Changing a minibinder against RsfS

The target was the ribosomal silencing factor RsfS from Spirochaetota.

Target sequence: MTDRLKVEEQEIVDISRECAQVLSEKKGLDIVIMDLRCVNSYLDYFLIATGNSRIHCRSMARDAEKFIHSKGLRQRNKPDYESGWIILDFNELIVHIFTHELREYYQLERLWGDATEITY

Starting binder sequence: GLSEKEKKRLEKAKKLLAESEKLVKKMKSPKKRKDFQQFLILINAAIAAGDYASALTYAEMLYNGVMEILQ

Folding the sequences together gives this model.
Amino acid sequence: MTDRLKVEEQEIVDISRECAQVLSEKKGLDIVIMDLRCVNSYLDYFLIATGNSRIHCRSMARDAEKFIHSKGLRQRNKPDYESGWIILDFNELIVHIFTHELREYYQLERLWGDATEITY
Amino acid sequence: GLSEKEKKRLEKAKKLLAESEKLVKKMKSPKKRKDFQQFLILINAAIAAGDYASALTYAEMLYNGVMEILQ
């Protein structure tokens, strides 16, 4: 039997909204929360944000990590903090922090364009 | 050429993808196969960009999602 913590759907939504505010206060841009549960079998929620530079993206990622860890979600990956695409995998919530250039290159919103956006 | 670190990341990503695909075939679900293929679009884009750390992260994420469905 798996000994994983269960996290209610509404709790993940609330954490995502609060994290979006953390990123906004850190001057993150183009912050979007996507509900992917209706459009992909393997994904639940994305939080996507843009930073002005790789250094800004790293700072945003560290603040997001600190916040989400304080909410009790376990991080499953070791991010590449020097990347222009930093991915923070908290299982039900995946945080994507891009430079502007890589945000435009990958266009995650387009790939899952039928996903519902969550207001924050 | 790829560095030794990059080669290891790419090979691990490919191994996870191959294992995930075998498991998804056992699910007998066209939707889960379609969703798997859609996820591959992102992973292949990361590989094409030389972003092997992101490719591996997504391959691990996909594998974990497949395993959770099978649990």

Nothing was measured at the bench: every structure and every effect on binding described here was a computed prediction.

The first design made the change L42F in the starting binder, which served as the initial reference. Binder L42, on helix 2, lay against target W85, Y106, L108 and W112. What L42F produced was weaker predicted binding, and it was set aside. The binder adopted a different pose, with F42 only grazing target Y106. A rigid ring may have fitted this hydrophobic patch less well than leucine did.

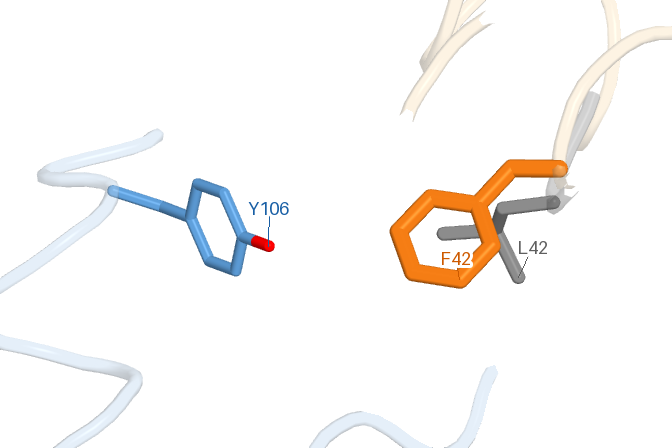
L42F near target Y106, with the old binder laid onto the new pose; the old side chain is gray, the new one orange and the target's residues blue. Only one of the repeated predictions is pictured each time, with dashes for its possible hydrogen bonds; only those that persist from model to model count as bonds in the text.

The binder was next changed by L62T, on helix 3, where the leucine rested on target Y42. What followed for predicted binding was severe impairment, so the reference stood. The variant could not be placed on the target with confidence. Threonine is shorter, more polar and less suited to helices, and any of these properties could have mattered.

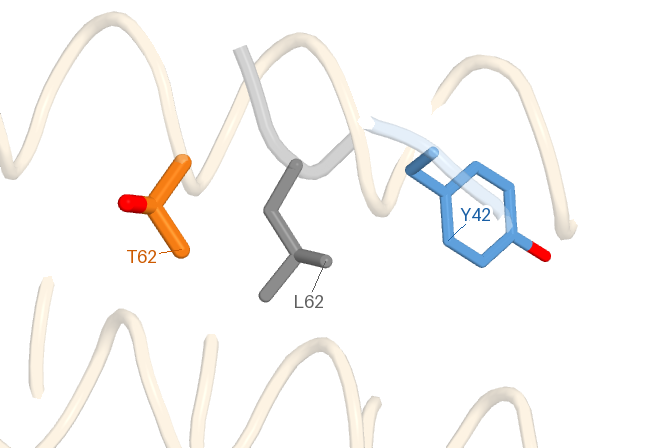
L62T beside target Y42.

Y58M/G65K altered two positions on helix 3. Binder Y58 lay against target W85, I87 and H96 and hydrogen-bonded to that histidine, while G65 scarcely reached target Y42. The variant was predicted to bind far more strongly and became the reference. M58 kept the same neighbors without the hydrogen bond. K65 lay along target Y42 and hydrogen-bonded to both the side chain and backbone of target N91. Lysine plausibly filled an empty space and steadied the helix, while flexible methionine may have settled more easily than tyrosine, but their contributions could not be separated.

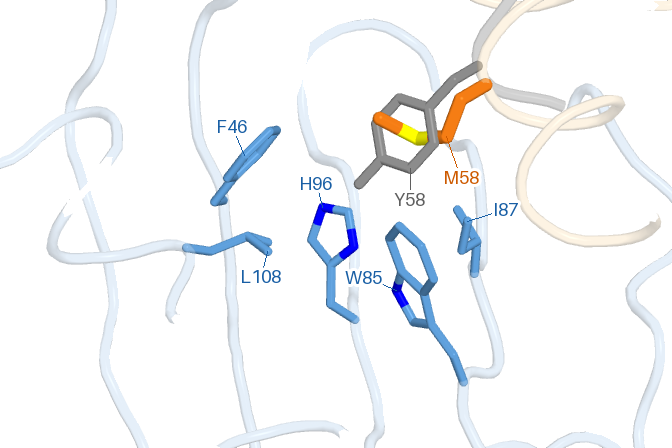
Y58M among target F46, W85, I87, H96 and L108.

T57I replaced a helix 3 threonine that touched target I87. In the prediction, it rendered the binder less potent at binding the target, and it was not kept. I57 met target L43, F46, W85, I94 and H96, but with the binder in a different pose. The larger side chain may not have fitted the earlier arrangement, and its new hydrophobic contacts brought no net gain.

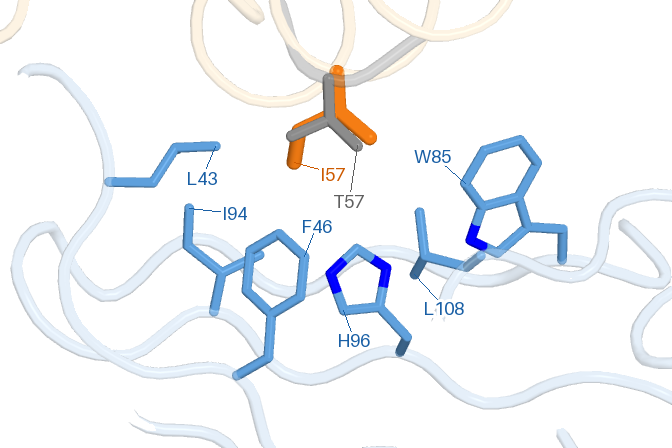
T57I with target L43, F46, W85, I94 and H96, the old binder laid onto the new pose.

I69D lay near the end of helix 3, where the isoleucine leaned on target Y42. What it produced was much weaker predicted binding, and the reference stayed. D69 made only glancing contact with the tyrosine, and a new salt bridge between binder R9 and target D80 did not compensate. A short, charged side chain was probably a poor cover for an aromatic ring.

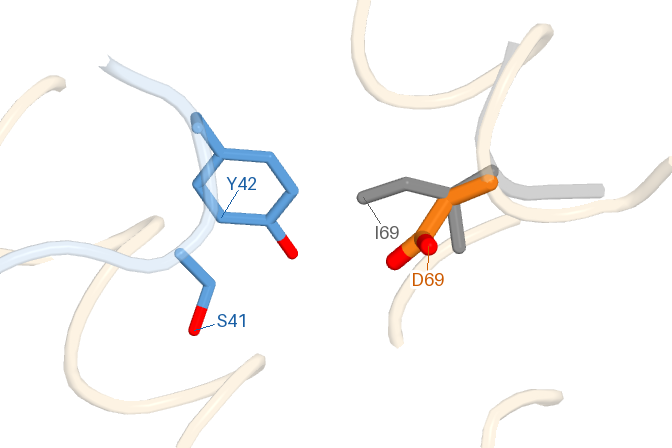
I69D near target S41 and Y42.

The binder was then changed by I41L/K65H. Binder I41, on helix 2, touched target L111, while K65 lay along target Y42 and hydrogen-bonded to N91. What followed for computed binding was impairment, and both changes were dropped. L41 hardly reached target L111. H65 hydrogen-bonded to the backbone of target Y42 and still touched N91, but without lysine's hydrogen bonds to it. The backbone of binder A45 also gained a hydrogen bond to target Y105. Either histidine's shorter reach or the looser fit at position 41 could have been responsible.

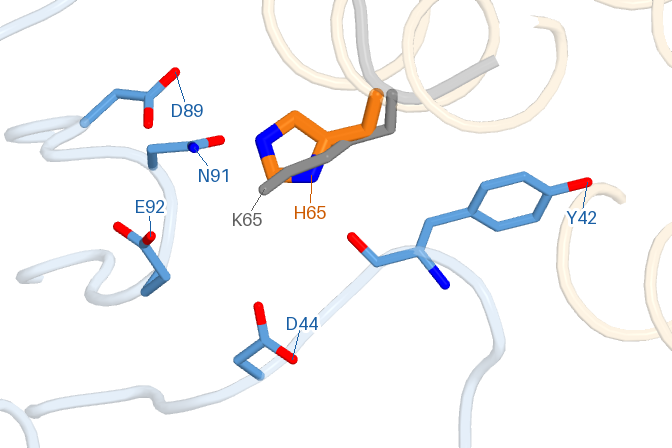
K65H with target Y42, D44, D89, N91 and E92.

R33Q removed a positive charge from helix 2, at a residue that just brushed target Y42. The variant was predicted to bind about as strongly as the reference, which was retained. Q33 had no persistent contact with the target, although binder Q38 now rested on target L111. The arginine had apparently contributed little to the interface.

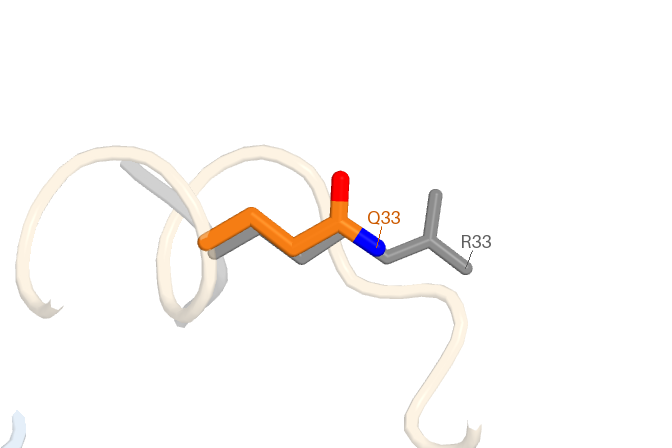
R33Q, with no target residue close enough to be drawn.

L42N put an amide in place of the binder leucine that sat against target W85, Y106, L108 and W112. It rendered the modelled binder far less potent at binding the target and was discarded. The pose changed, and N42 made no lasting contact. Burying an amide among hydrophobic side chains costs its hydrogen bonds to water, which probably explained why asparagine did not stay there.

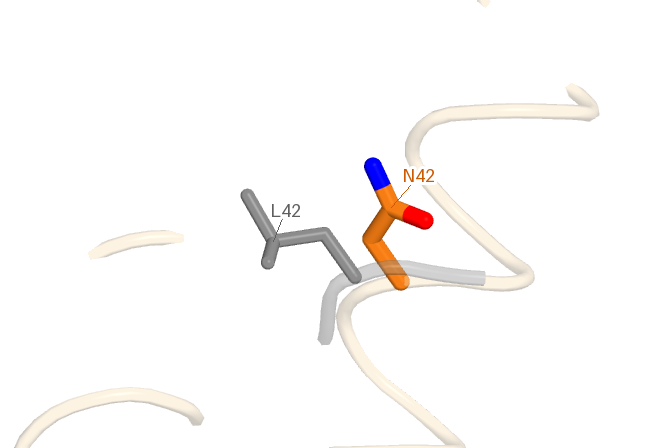
L42N, with the old binder laid onto the new pose and no target residue close enough to be drawn.

F39W/E68Y changed both helices 2 and 3. Binder F39 contacted target Y42 and L43, and binder E68 formed a salt bridge with target R76. What the pair produced was much weaker predicted binding, so neither was kept. W39 held on to target L43 but lost Y42, and Y68 found no stable partner. Binder Q38 gained contact with target L111. The lost charge pair, the bulkier ring at position 39, or both could have accounted for the decline.

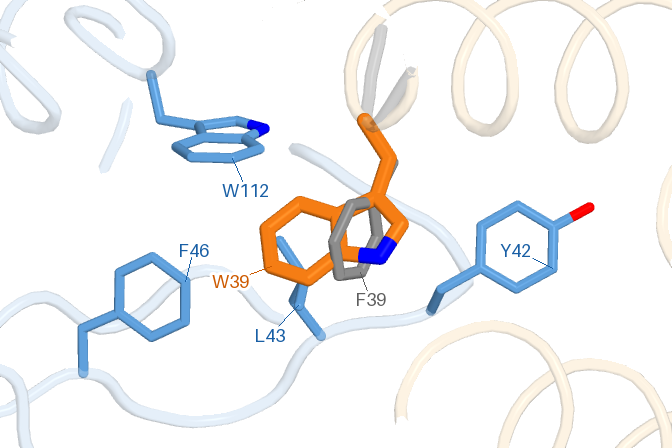
F39W among target Y42, L43, F46 and W112.

The binder was changed on helix 2 by D35S/F39V. Binder D35 nestled against the target's N40, S41 and Y42 loop, hydrogen-bonding to N40 and S41, and F39 touched target Y42 and L43. What followed for predicted binding was marked impairment, leaving the reference in place. S35 preserved the aspartate's contacts, whereas V39 reached only target L43. Binder Q38 lost its hydrogen bond to the backbone of target L111, and binder M61 traded target D89 for L43. The small valine may have left a gap, though removing the aspartate's charge could also have mattered.

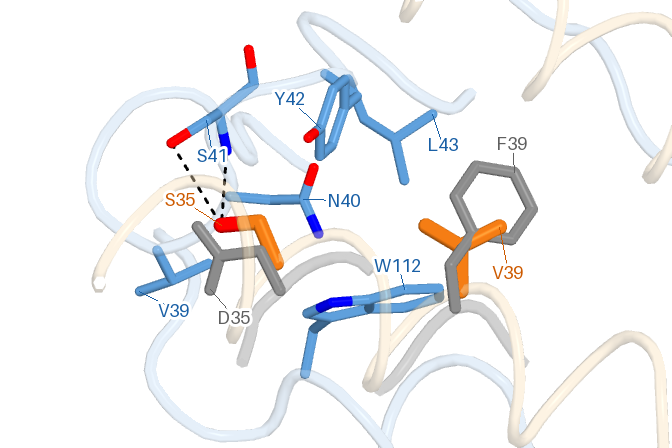
D35S/F39V with target V39, N40, S41, Y42, L43 and W112.

D35Y changed that aspartate alone, at its hydrogen-bonded seat against target N40, S41 and Y42. The variant was predicted to bind much less strongly and was not carried forward. The binder took up another pose, with Y35 against target Y105. A large ring probably could not fit so close to the loop or reproduce the hydrogen bonds that aspartate and serine had both made.

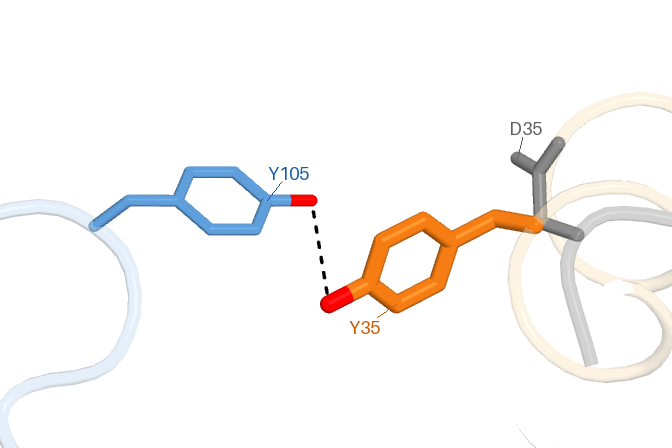
D35Y beside target Y105, with the old binder laid onto the new pose.

L42F was tried again, now alongside M58 and K65, with the binder leucine still against target W85, Y106, L108 and W112. It rendered the binder less potent in predicted binding, and leucine was retained. This time the pose held, and F42 touched target W85, Y106, L108 and L111, but not W112. Binder A45 lost target Y106, while binder R9 gained a salt bridge to target D80. Taken with the earlier changes here, this suggested that shape mattered as well as hydrophobicity.

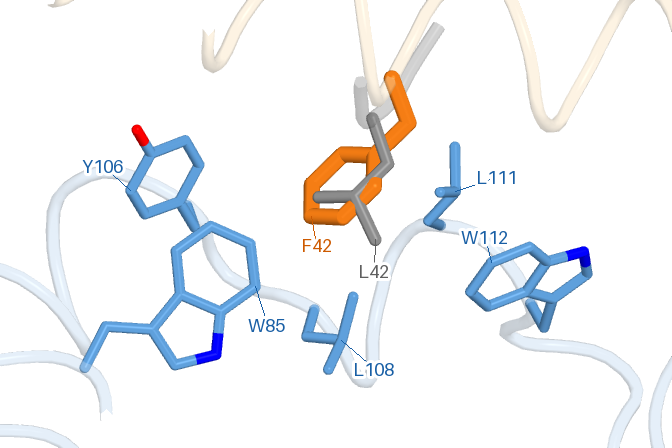
L42F among target W85, Y106, L108, L111 and W112.

A49R/V66P replaced binder A49, which touched target Y105 from helix 2, and V66, which touched target Y42 from helix 3. What it produced was far weaker predicted binding, and it was set aside. No reliable pose emerged, so there were no contacts to explain the result. Proline within a helix interrupts backbone hydrogen bonding, making V66P a plausible cause, but the arginine was never tested alone.

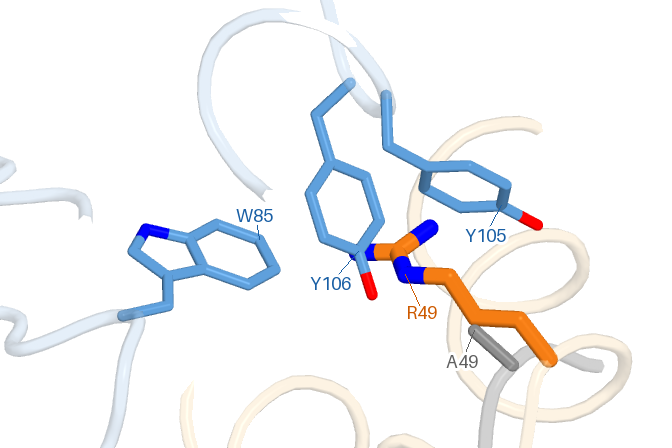
A49R near target W85, Y105 and Y106, with the variant laid onto the earlier design's pose.

The binder was changed at adjacent helix 2 positions by Q38R/F39T. Binder Q38 hydrogen-bonded to target N40, W112 and the backbone of L111, and rested on W112, while F39 contacted target Y42 and L43. What followed for modelled binding was severe impairment, and the reference remained. In a different pose, R38 had no consistent partner and T39 only skimmed target Y106. Glutamine's amide both donates and accepts hydrogen bonds, whereas arginine's side chain only donates. That mismatch, together with the loss of the phenyl ring, may have unseated the helix.

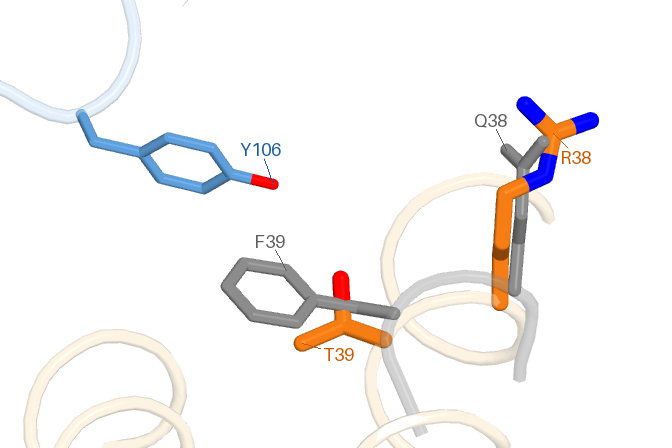
Q38R/F39T near target Y106, with the old binder laid onto the new pose.

Q38W/L62V replaced the same glutamine, with its hydrogen bonds to target N40, L111 and W112, and the leucine resting on target Y42. The variant was predicted to bind far less strongly, and neither change was adopted. W38 lay against target L111 without those hydrogen bonds, and V62 no longer held contact with the target. Binder L42 also lost target W112, and binder M61 lost target D89. Blame could not be divided, although valine, like threonine earlier, may have been too short for position 62.

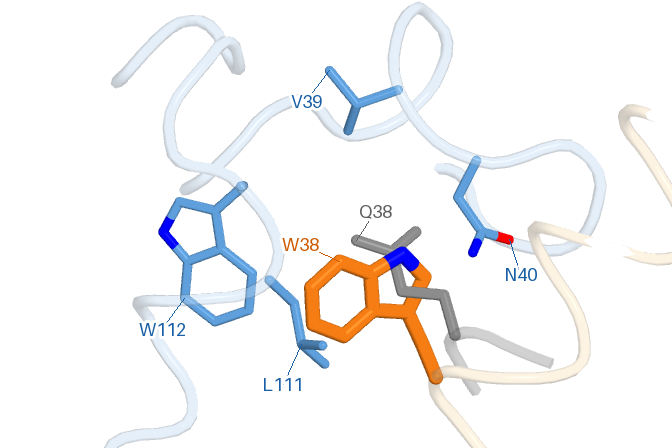
Q38W with target V39, N40, L111 and W112.

S54P lay near the start of helix 3, where the serine touched target W85 and hydrogen-bonded to its backbone. In the prediction, it rendered the binder more potent at binding the target, and this design became the reference. P54 gave up the hydrogen bond but lay against both target W85 and I87. Binder R9 formed a salt bridge with target D80, binder L42 gained target L111, and binder A45 lost target Y106. Proline is often well tolerated in a helix's first turn, and its ring probably supplied both rigidity and a nonpolar surface.

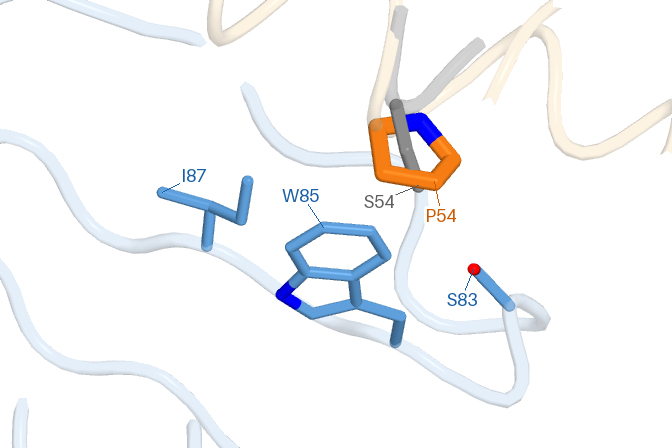
S54P beside target S83, W85 and I87.

A49H/A53S replaced two binder alanines, A49 against target Y105 and A53 against target D80. What it produced was essentially unaltered predicted binding, so the reference was kept. H49 still touched target Y105, and S53 added hydrogen bonds to target D80 and S83. Around the target's Y42 loop, contacts were exchanged: binder D35 and F39 made new ones with Y42, while binder K32 and Q38 lost hydrogen bonds to Y42 and N40, respectively. The gains and losses may have cancelled.

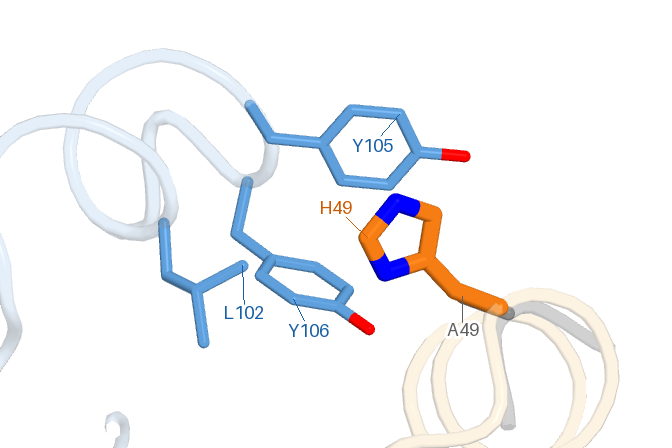
A49H near target L102, Y105 and Y106.

The best design overall carried S54P/Y58M/G65K. It had a confidently modelled interface and was predicted to bind far more strongly than the starting binder.

Final binder sequence: GLSEKEKKRLEKAKKLLAESEKLVKKMKSPKKRKDFQQFLILINAAIAAGDYAPALTMAEMLYNKVMEILQ

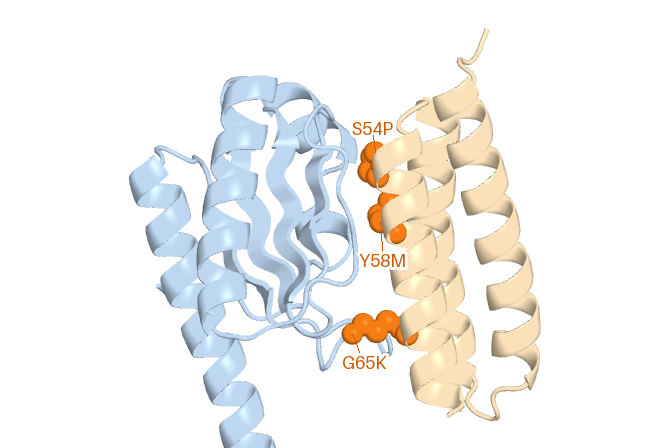
The whole final complex, with the target pale blue, the binder pale orange and the side chains that differ from the start shown as orange spheres.

The predictions favored a binder that covered two regions of this target closely. At the loop around target Y42 and L43, they favored the hydrophobic binder residues F39, L62 and I69, supported by F36 and V66. The polar groups nearby were best met by D35 at target N40 and S41, and by Q38 at target N40, L111 and W112. They also favored K65, introduced together with M58, which in the final model spanned target Y42 to reach N91 and form a salt bridge with D44.

On the hydrophobic surface around target W85, I87, L108 and W112, the predictions favored moderate size: leucine at binder position 42, proline at 54 and methionine at 58, with threonine preferred to isoleucine at 57. Position 33 accepted glutamine, and positions 49 and 53 together accepted histidine and serine, without benefit.

The predictions argued against a large ring at binder position 35, an aromatic or polar residue at 42, and short polar residues at 62 and 69. With less certainty, because the changes came in pairs, they also discouraged replacing Q38, F39 or E68, or putting proline inside helix 3 at position 66.